User: The target is NADP-dependent oxidoreductase domain-containing protein.

Target sequence: MRMAELPSGEEVAAMGQGTWHMGENRSSREEEIRALQVGLDLGLTLIDTAEMYAQGEAERLTGEAITGRRDEVFLVTKVLPHHATLEGTVAACEQSLRRLGTDRIDLYLLHWRGRVPLEETLSAFDRLTASGRVRHWGVSNFDAGDMADLVALAGGQAVQADQILYNLCRRGCEFDLAPWCHDRGIPIMAYSPVEQGRLLGHPAIRGVAERHDATPAQVALAWTLRDDGVIAIPKASNASHVQENHAALEIRLAEEDLLVLDTAFPPPRAGRPLEML

Starting minibinder: MTKEEYEEIFDRAEKEYRELMASKGKEPTDMELMRYLMKKFEDLLELVGSSDAEKLEKVYTKFANRFFP

Structure prediction before any mutation:
Amino acid sequence: MRMAELPSGEEVAAMGQGTWHMGENRSSREEEIRALQVGLDLGLTLIDTAEMYAQGEAERLTGEAITGRRDEVFLVTKVLPHHATLEGTVAACEQSLRRLGTDRIDLYLLHWRGRVPLEETLSAFDRLTASGRVRHWGVSNFDAGDMADLVALAGGQAVQADQILYNLCRRGCEFDLAPWCHDRGIPIMAYSPVEQGRLLGHPAIRGVAERHDATPAQVALAWTLRDDGVIAIPKASNASHVQENHAALEIRLAEEDLLVLDTAFPPPRAGRPLEML
Amino acid sequence: MTKEEYEEIFDRAEKEYRELMASKGKEPTDMELMRYLMKKFEDLLELVGSSDAEKLEKVYTKFANRFFP
């Protein structure tokens, strides 16, 4: 299993399992649980969820999937910004722990920056880590300016990750945010690494995929993971897609492949607003 | 209010904001739109108090889920 290192020195799987849109449909629930369990069997031990997903049902589904296997899992969940006051974050964390059926979260993220001053949220994270309910904390959807504001605050240097949209056609973070994080050992957690399939028809991706006897989705995922300091969180709602994602870890993109992809999907030339889906 | 009525309020707010920005020759960024909807949510939450708060939050987070996986 390919590993990524957190600023704390802890190593985690560089490919995890996303749960966005899991738990929305009763008829899919058993299949989604099985997909997560197959992912664990393959070593995809980072599972990313959030209190927001399916109104808490994604967390409940995750909790079922990891029953009896909690110690194998690096569990990531997120607090909504309007809950992220000192007392609100603690309460939200306790509700997430209840839904997940566990006494600890490995990485707790502020889902995006809202109106609550970051100082309050940091105070909550300090309380949660001191009590052992949270091992690490981080952020999501923070741009370079947001990160600079964060690390300027007392305790802010303890941030362990920034989770953002990052894929072949969403490279804006490479201009400032990604280098900034890299210089500080803070991994980027890349959500939607295959752009929900939109980019898979592109001739450049298909050509590279043919050379590797792989799918276009596997090439896109391998590209996202091409350099150290990125954790990819592809979603797979069935075991077949989990196995396909896992197999992408075997792909070694050559310099020629990267040049073809850079030509088709050029890196950013200027700063841009953080991209959203 | 029903869930559907709250959904209409947020749909209208989004449409109004995009029209306002278009009148200035602009397309809003996703973050600008989201800040506008967050303010709408907070204003409504204060108005309804505890009676509809859970329902309102569920509707708002459905819209937020479009932007923040």
């Amino acid at each position: 299993m390919r590993m990524a290192e957190l600023p704390s020195g802890e190593e985690v799987a560089a490919m995890g399992q996303g749960t966005w849109h899991m738990g929305e449909n009763r008829s899919s629930r058993e299949e989604e649980i099985r997909a997560l369990q197959v992912g664990l069997d393959l070593g995809l031990t980072l599972i990313d969820t959030a209190e927001m997903y399916a109104q808490g049902e994604a967390e409940r589904l995750t909790g079922e999937a990891i029953t009896g296997r909690r110690d194998e899992v690096f569990l990531v969940t997120k607090v909504l910004p309007h809950h992220a006051t000192l007392e609100g974050t603690v309460a939200a964390c306790e509700q997430s722990l209840r839904r997940l059926g566990t006494d600890r979260i490995d990485l707790y993220l502020l889902h995006w920056r809202g109106r609550v001053p970051l100082e309050e949220t940091l105070s909550a994270f300090d309380r949660l880590t001191a009590s052992g309910r949270v091992r690490h904390w981080g952020v999501s959807n923070f741009d370079a300016g947001d990160m600079a504001d964060l690390v300027a605050l007392a305790g802010g240097q303890a941030v362990q990750a920034d989770q953002i949209l990052y894929n072949l056609c969403r490279r804006g973070c490479e201009f400032d945010l990604a280098p900034w994080c890299h210089d500080r050992g803070i991994p980027i957690m890349a959500y939607s690494p295959v752009e929900q399939g939109r980019l898979l028809g592109h001739p450049a991706i298909r050509g590279v995929a043919e050379r590797h006897d792989a799918t276009p989705a596997q090439v896109a995922l391998a590209w996202t993971l091409r350099d150290d300091g990125v954790i990819a969180i592809p979603k797979a709602s069935n075991a077949s897609h989990v196995q396909e994602n896992h197999a992408a870890l075997e792909i070694r993109l050559a310099e020629e492949d990267l040049l073809v992809l850079d030509t088709a999907f050029p890196p950013p030339r200027a700063g841009r607003p953080l991209e959203m889906l | 209010m029903t869930k559907e009525e709250y959904e209409e309020i947020f749909d209208r707010a989004e449409k109004e904001y995009r029209e306002l920005m278009a009148s200035k020759g602009k397309e809003p960024t996703d973050m600008e739109l989201m800040r506008y909807l967050m303010k709408k949510f907070e204003d409504l939450l204060e108005l309804v108090g505890s009676s509809d708060a859970e329902k309102l939050e569920k509707v708002y987070t459905k819209f937020a889920n479009r932007f923040f996986p």

Every structure and binding verdict here comes from computation, not measurement.

What would you expect if E57R+N65H were applied to the binder?

Reply: Expect much weaker binding. In the starting design, binder Glu57 rests against target His82 and hydrogen-bonds to His83, while binder Asn65 hydrogen-bonds to target Trp20 and touches Met52. The mutant cannot be placed reliably on the target, so its contacts offer no explanation, and neither replacement can be singled out. The starting design remains the running best.

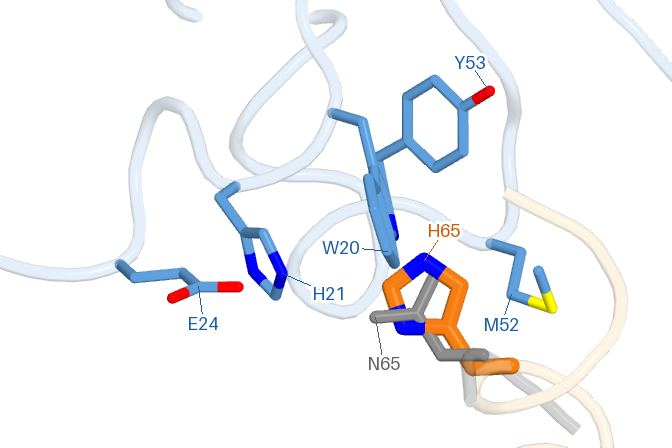
N65H near target Trp20, Met52 and Tyr53, with the old side chain gray, the new one orange and target residues blue. Only one of the repeated predictions is pictured each time, with dashes for its possible hydrogen bonds; the discussion ignores those that don't recur across predictions.

User: What does K58R do to binding?

Reply: Nothing notable; predicted binding holds steady. Binder Lys58, in helix 3, lies against target Gln55 and hydrogen-bonds to it through the backbone. Arginine keeps the contact without that bond, suggesting the bond contributes little. Lys58 stays.

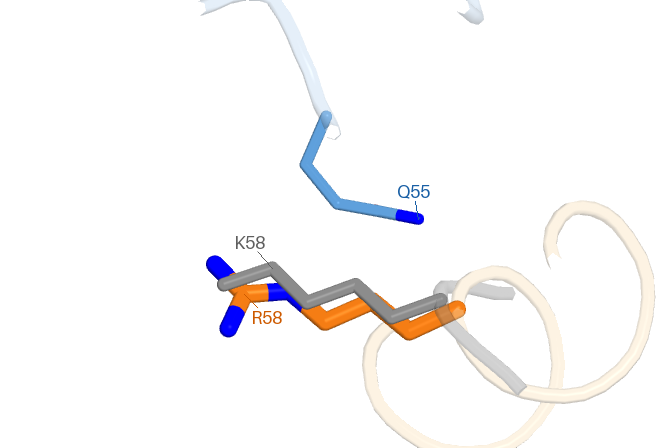
K58R beside target Gln55.

User: Characterise the effect of D11E+T61I on binding.

Reply: Neutral: modelled binding is about the same. Binder position 11, in helix 1, has no lasting target contact with either side chain. Binder Ile61 meets target Met52 and Leu80 as threonine does, but lacks the hydroxyl for hydrogen bonding to Gln55. Greater hydrophobicity may offset that loss. Neither replacement is kept.

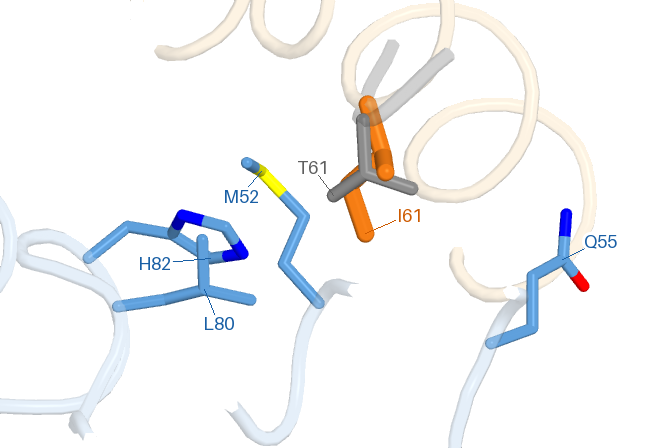
T61I among target Met52, Gln55, Leu80 and His82.

User: What would you expect from M38E+N65S?

Reply: Expect stronger binding, probably. Binder Met38, in helix 2, leans on target Trp112; glutamate instead lies along target Gly114 and Arg115 and hydrogen-bonds to the Arg115 backbone, a natural partner for a carboxylate. Binder Ser65 still touches target Met52 but gives up asparagine's contacts with Trp20. Elsewhere, binder Thr61 leaves target Met52, and binder Lys39 approaches the similarly positive target Arg115. The new hydrogen bond may outweigh these costs, though the replacements share the credit. This mutant becomes the running best.

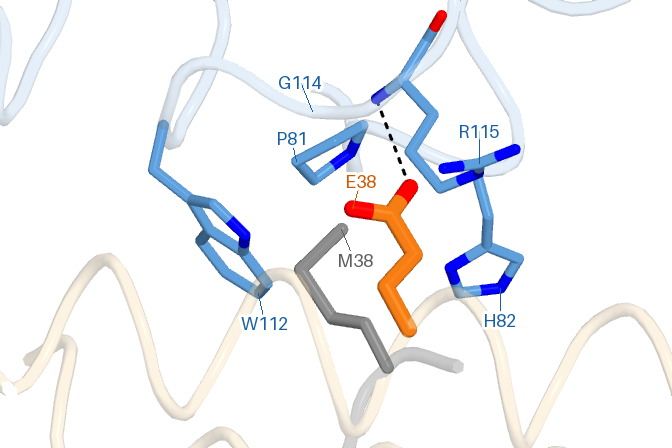
M38E near target Trp112, Gly114 and Arg115.

User: What does K39P+E57A do to binding?

Reply: It weakens predicted binding. Binder Pro39 loses lysine's contact with target Arg115, and binder Ala57 only grazes target His82, without glutamate's hydrogen bonds to His82 and His83. Binder Glu38 also trades its bond to the target Arg115 backbone for one to Trp112. Proline may distort helix 2, or the missing histidine bonds may be responsible. The mutant is dropped.

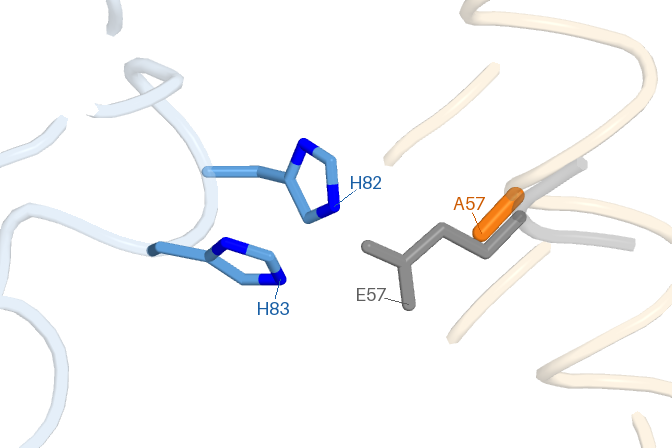
E57A beside target His82 and His83.

User: Characterise the effect of E38S.

Reply: Unfavourable: computed binding suffers. Binder Glu38 reaches target Gly114 and Arg115 and bonds to the latter's backbone, whereas serine makes no consistent contact. Because this replacement comes alone, it shows that glutamate matters here, probably by spanning the gap to that loop. Glu38 stays.

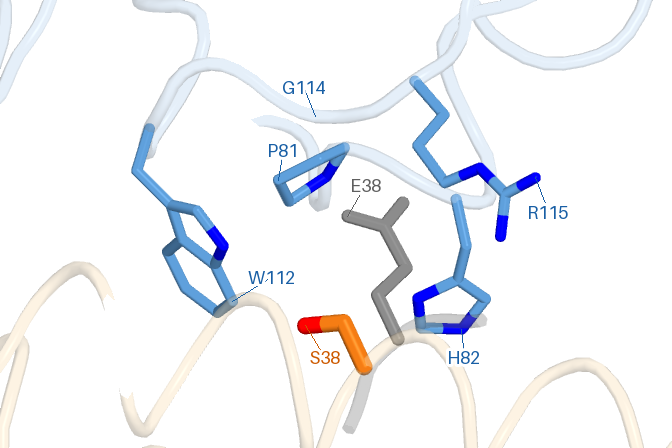
E38S with target Trp112, Gly114 and Arg115.

User: What would you expect if the binder carried E38D+E42L?

Reply: Expect weaker binding, likely. Binder Asp38 keeps the charge but, one carbon shorter, only brushes target Gly114 and Arg115 and loses the backbone hydrogen bond. Binder Leu42 touches target Arg115 but cannot form glutamate's salt bridge with it. Either loss could explain the decline, and the running best is unchanged.

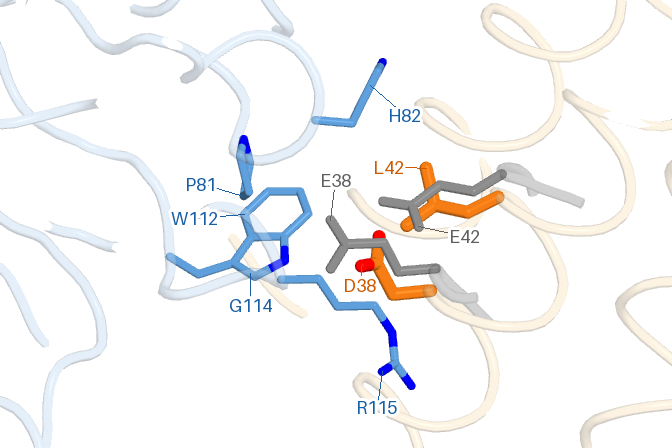
E38D+E42L near target Gly114 and Arg115.

User: What does F41M do to binding?

Reply: Very little, according to the prediction. Binder Phe41, in helix 2, sits against target His82, and methionine does likewise. A flexible hydrophobic side chain apparently serves about as well as the ring. Phe41 is retained.

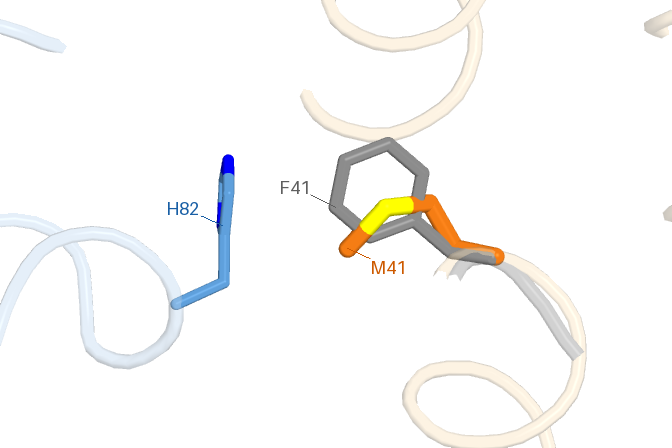
F41M beside target His82.

User: Characterise the effect of M31R+T61I.

Reply: Favourable: predicted binding improves. Binder Met31, in helix 2, touches target Trp112 and Met276; arginine keeps the Met276 contact and adds salt bridges to target Asp143 and Asp146. Binder Thr61 touches only target Leu80 in the running best, while isoleucine also reaches Met52 and His82. T61I is part of an earlier neutral mutant, which hints that the salt bridges drive the gain, but the background differs, so the credit is uncertain. Both replacements join the running best.

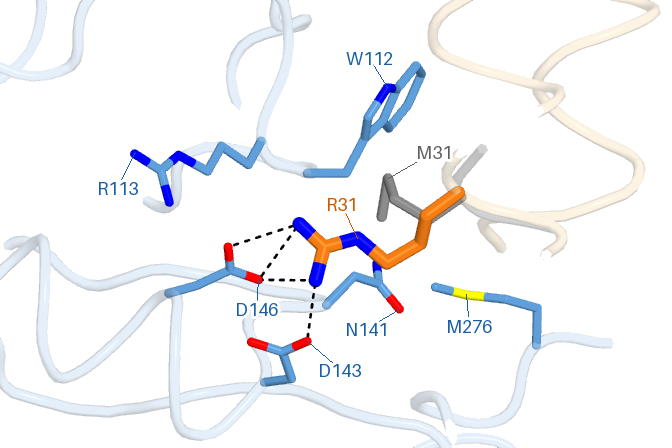
M31R near target Trp112, Asp143, Asp146 and Met276.

User: What would you expect from T29I?

Reply: Expect roughly unchanged binding. Binder position 29 lies in a loop and meets target Pro273 as either threonine or isoleucine, so the extra hydrophobic surface seems to add little. Thr29 stays.

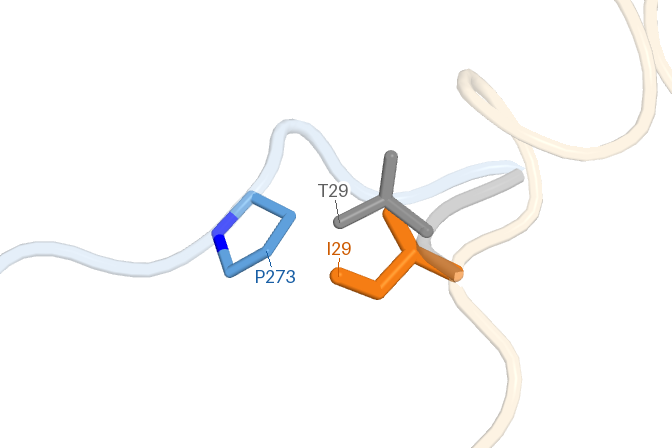
T29I beside target Pro273.

User: What does F68T do to binding?

Reply: It strengthens modelled binding. Phe68, in the binder's C-terminal tail, rests against target Trp112, Asn141 and Met276. Threonine keeps the Trp112 contact and hydrogen-bonds to Asn141, while binder Met34 gains contacts with target Trp112 and Met276. A small hydroxyl-bearing side chain plausibly suits the asparagine's amide and leaves room for Met34. This is the new running best.

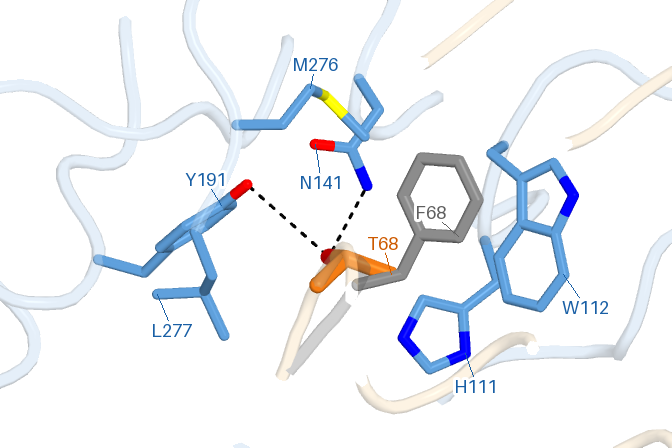
F68T among target Trp112, Asn141, Tyr191 and Met276.

User: Characterise the effect of Y17F+G49D.

Reply: Neutral: predicted binding is essentially unaltered. Binder positions 17, in helix 1, and 49, in a loop, have no persistent contact with the target before or after, which probably explains the indifference. Neither replacement is carried forward.

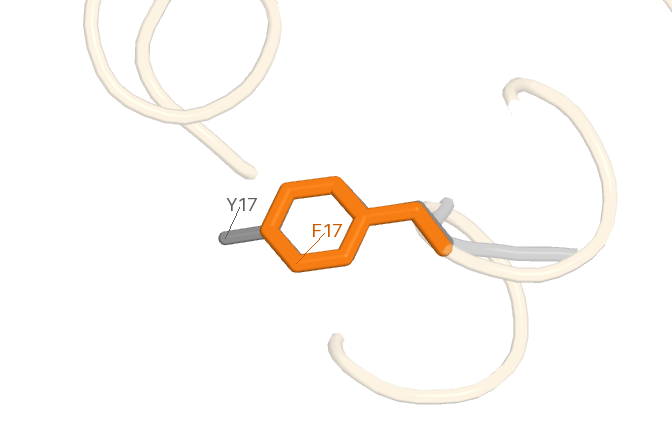
Y17F, with no target residue near enough to be drawn.

User: What would you expect if E57P+I61V were applied?

Reply: Expect weaker binding, likely. Binder Pro57 hardly reaches target His82 and loses glutamate's hydrogen bonds to His82 and His83. Binder Val61 retains target Met52 and Leu80 but lacks isoleucine's contact with His82, which binder Tyr60 also loses. A looser hold on the histidines is a plausible cause, and proline may additionally disturb helix 3. The running best stands.

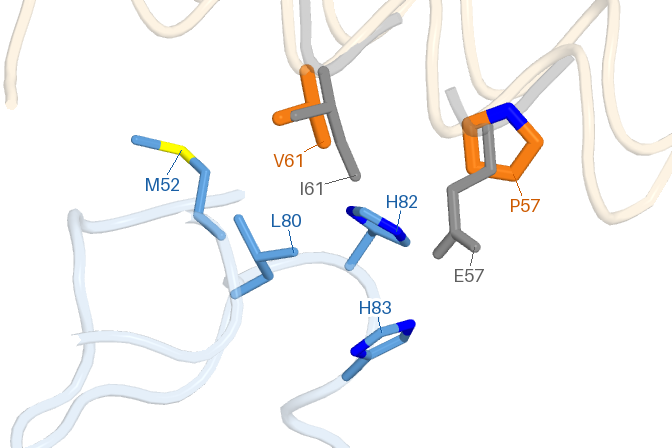
E57P+I61V near target Met52, Leu80, His82 and His83.

User: What does R35Y+E57D do to binding?

Reply: It strengthens computed binding. Binder Arg35, in helix 2, puts a positive charge against target Arg115. Tyrosine removes that likely repulsion, hydrogen-bonds to Arg115 and also lies against target Gly114. Binder Asp57 preserves glutamate's hydrogen bonds to target His82 and His83, now leaning on His83 rather than His82. A few contacts lapse, including that of binder Ile61 with target Met52. Charge relief is a reasonable explanation, but neither replacement is tested alone. Both enter the running best.

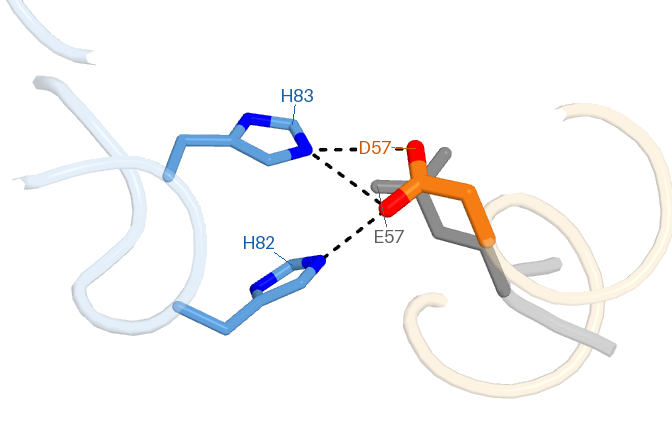
E57D beside target His82 and His83.

User: Which design is best overall, and what does this target want from a binder?

Reply: The best carries M31R+R35Y+M38E+E57D+T61I+N65S+F68T. Its interface is modelled with confidence, and its predicted binding is far better than the starting design's.

Final sequence: MTKEEYEEIFDRAEKEYRELMASKGKEPTDRELMYYLEKKFEDLLELVGSSDAEKLDKVYIKFASRFTP

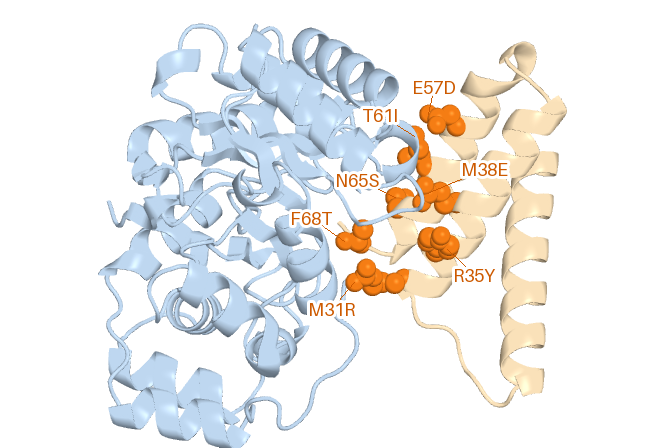
The whole final complex, with the target pale blue, the binder pale orange and side chains that differ from the start as orange spheres.

The predictions favour a binder whose helix 2 complements the target's charges. Binder Arg31 pairs with target Asp143 and Asp146, while binder Tyr35, Glu38 and Glu42 gather around target Arg115. The evidence is clearest for Glu38, which appears to need its full length to reach the target backbone. Binder Met34 covers target Trp112 and Met276, and position 41 accepts phenylalanine or methionine against target His82.

On the binder's helix 3, they favour an acidic side chain at 57 to hydrogen-bond with target His82 and His83. Binder Ile61 against target Leu80 and His82, and binder Ser65 against target Met52, also fit, though each improves the prediction only as part of a pair. In the binder's tail, threonine is preferred to phenylalanine at 68, bonding in the final model to target Asn141, Tyr191 and the Met276 backbone. Binder Pro69, never varied, nestles against target Trp20, Tyr191 and Leu277.

The predictions argue against shortening binder Glu38. More tentatively, since the evidence comes from paired replacements, they discourage losing the acid at binder position 42 or 57, placing proline in the contacting helices, histidine at 65, and arginine at 35 facing target Arg115.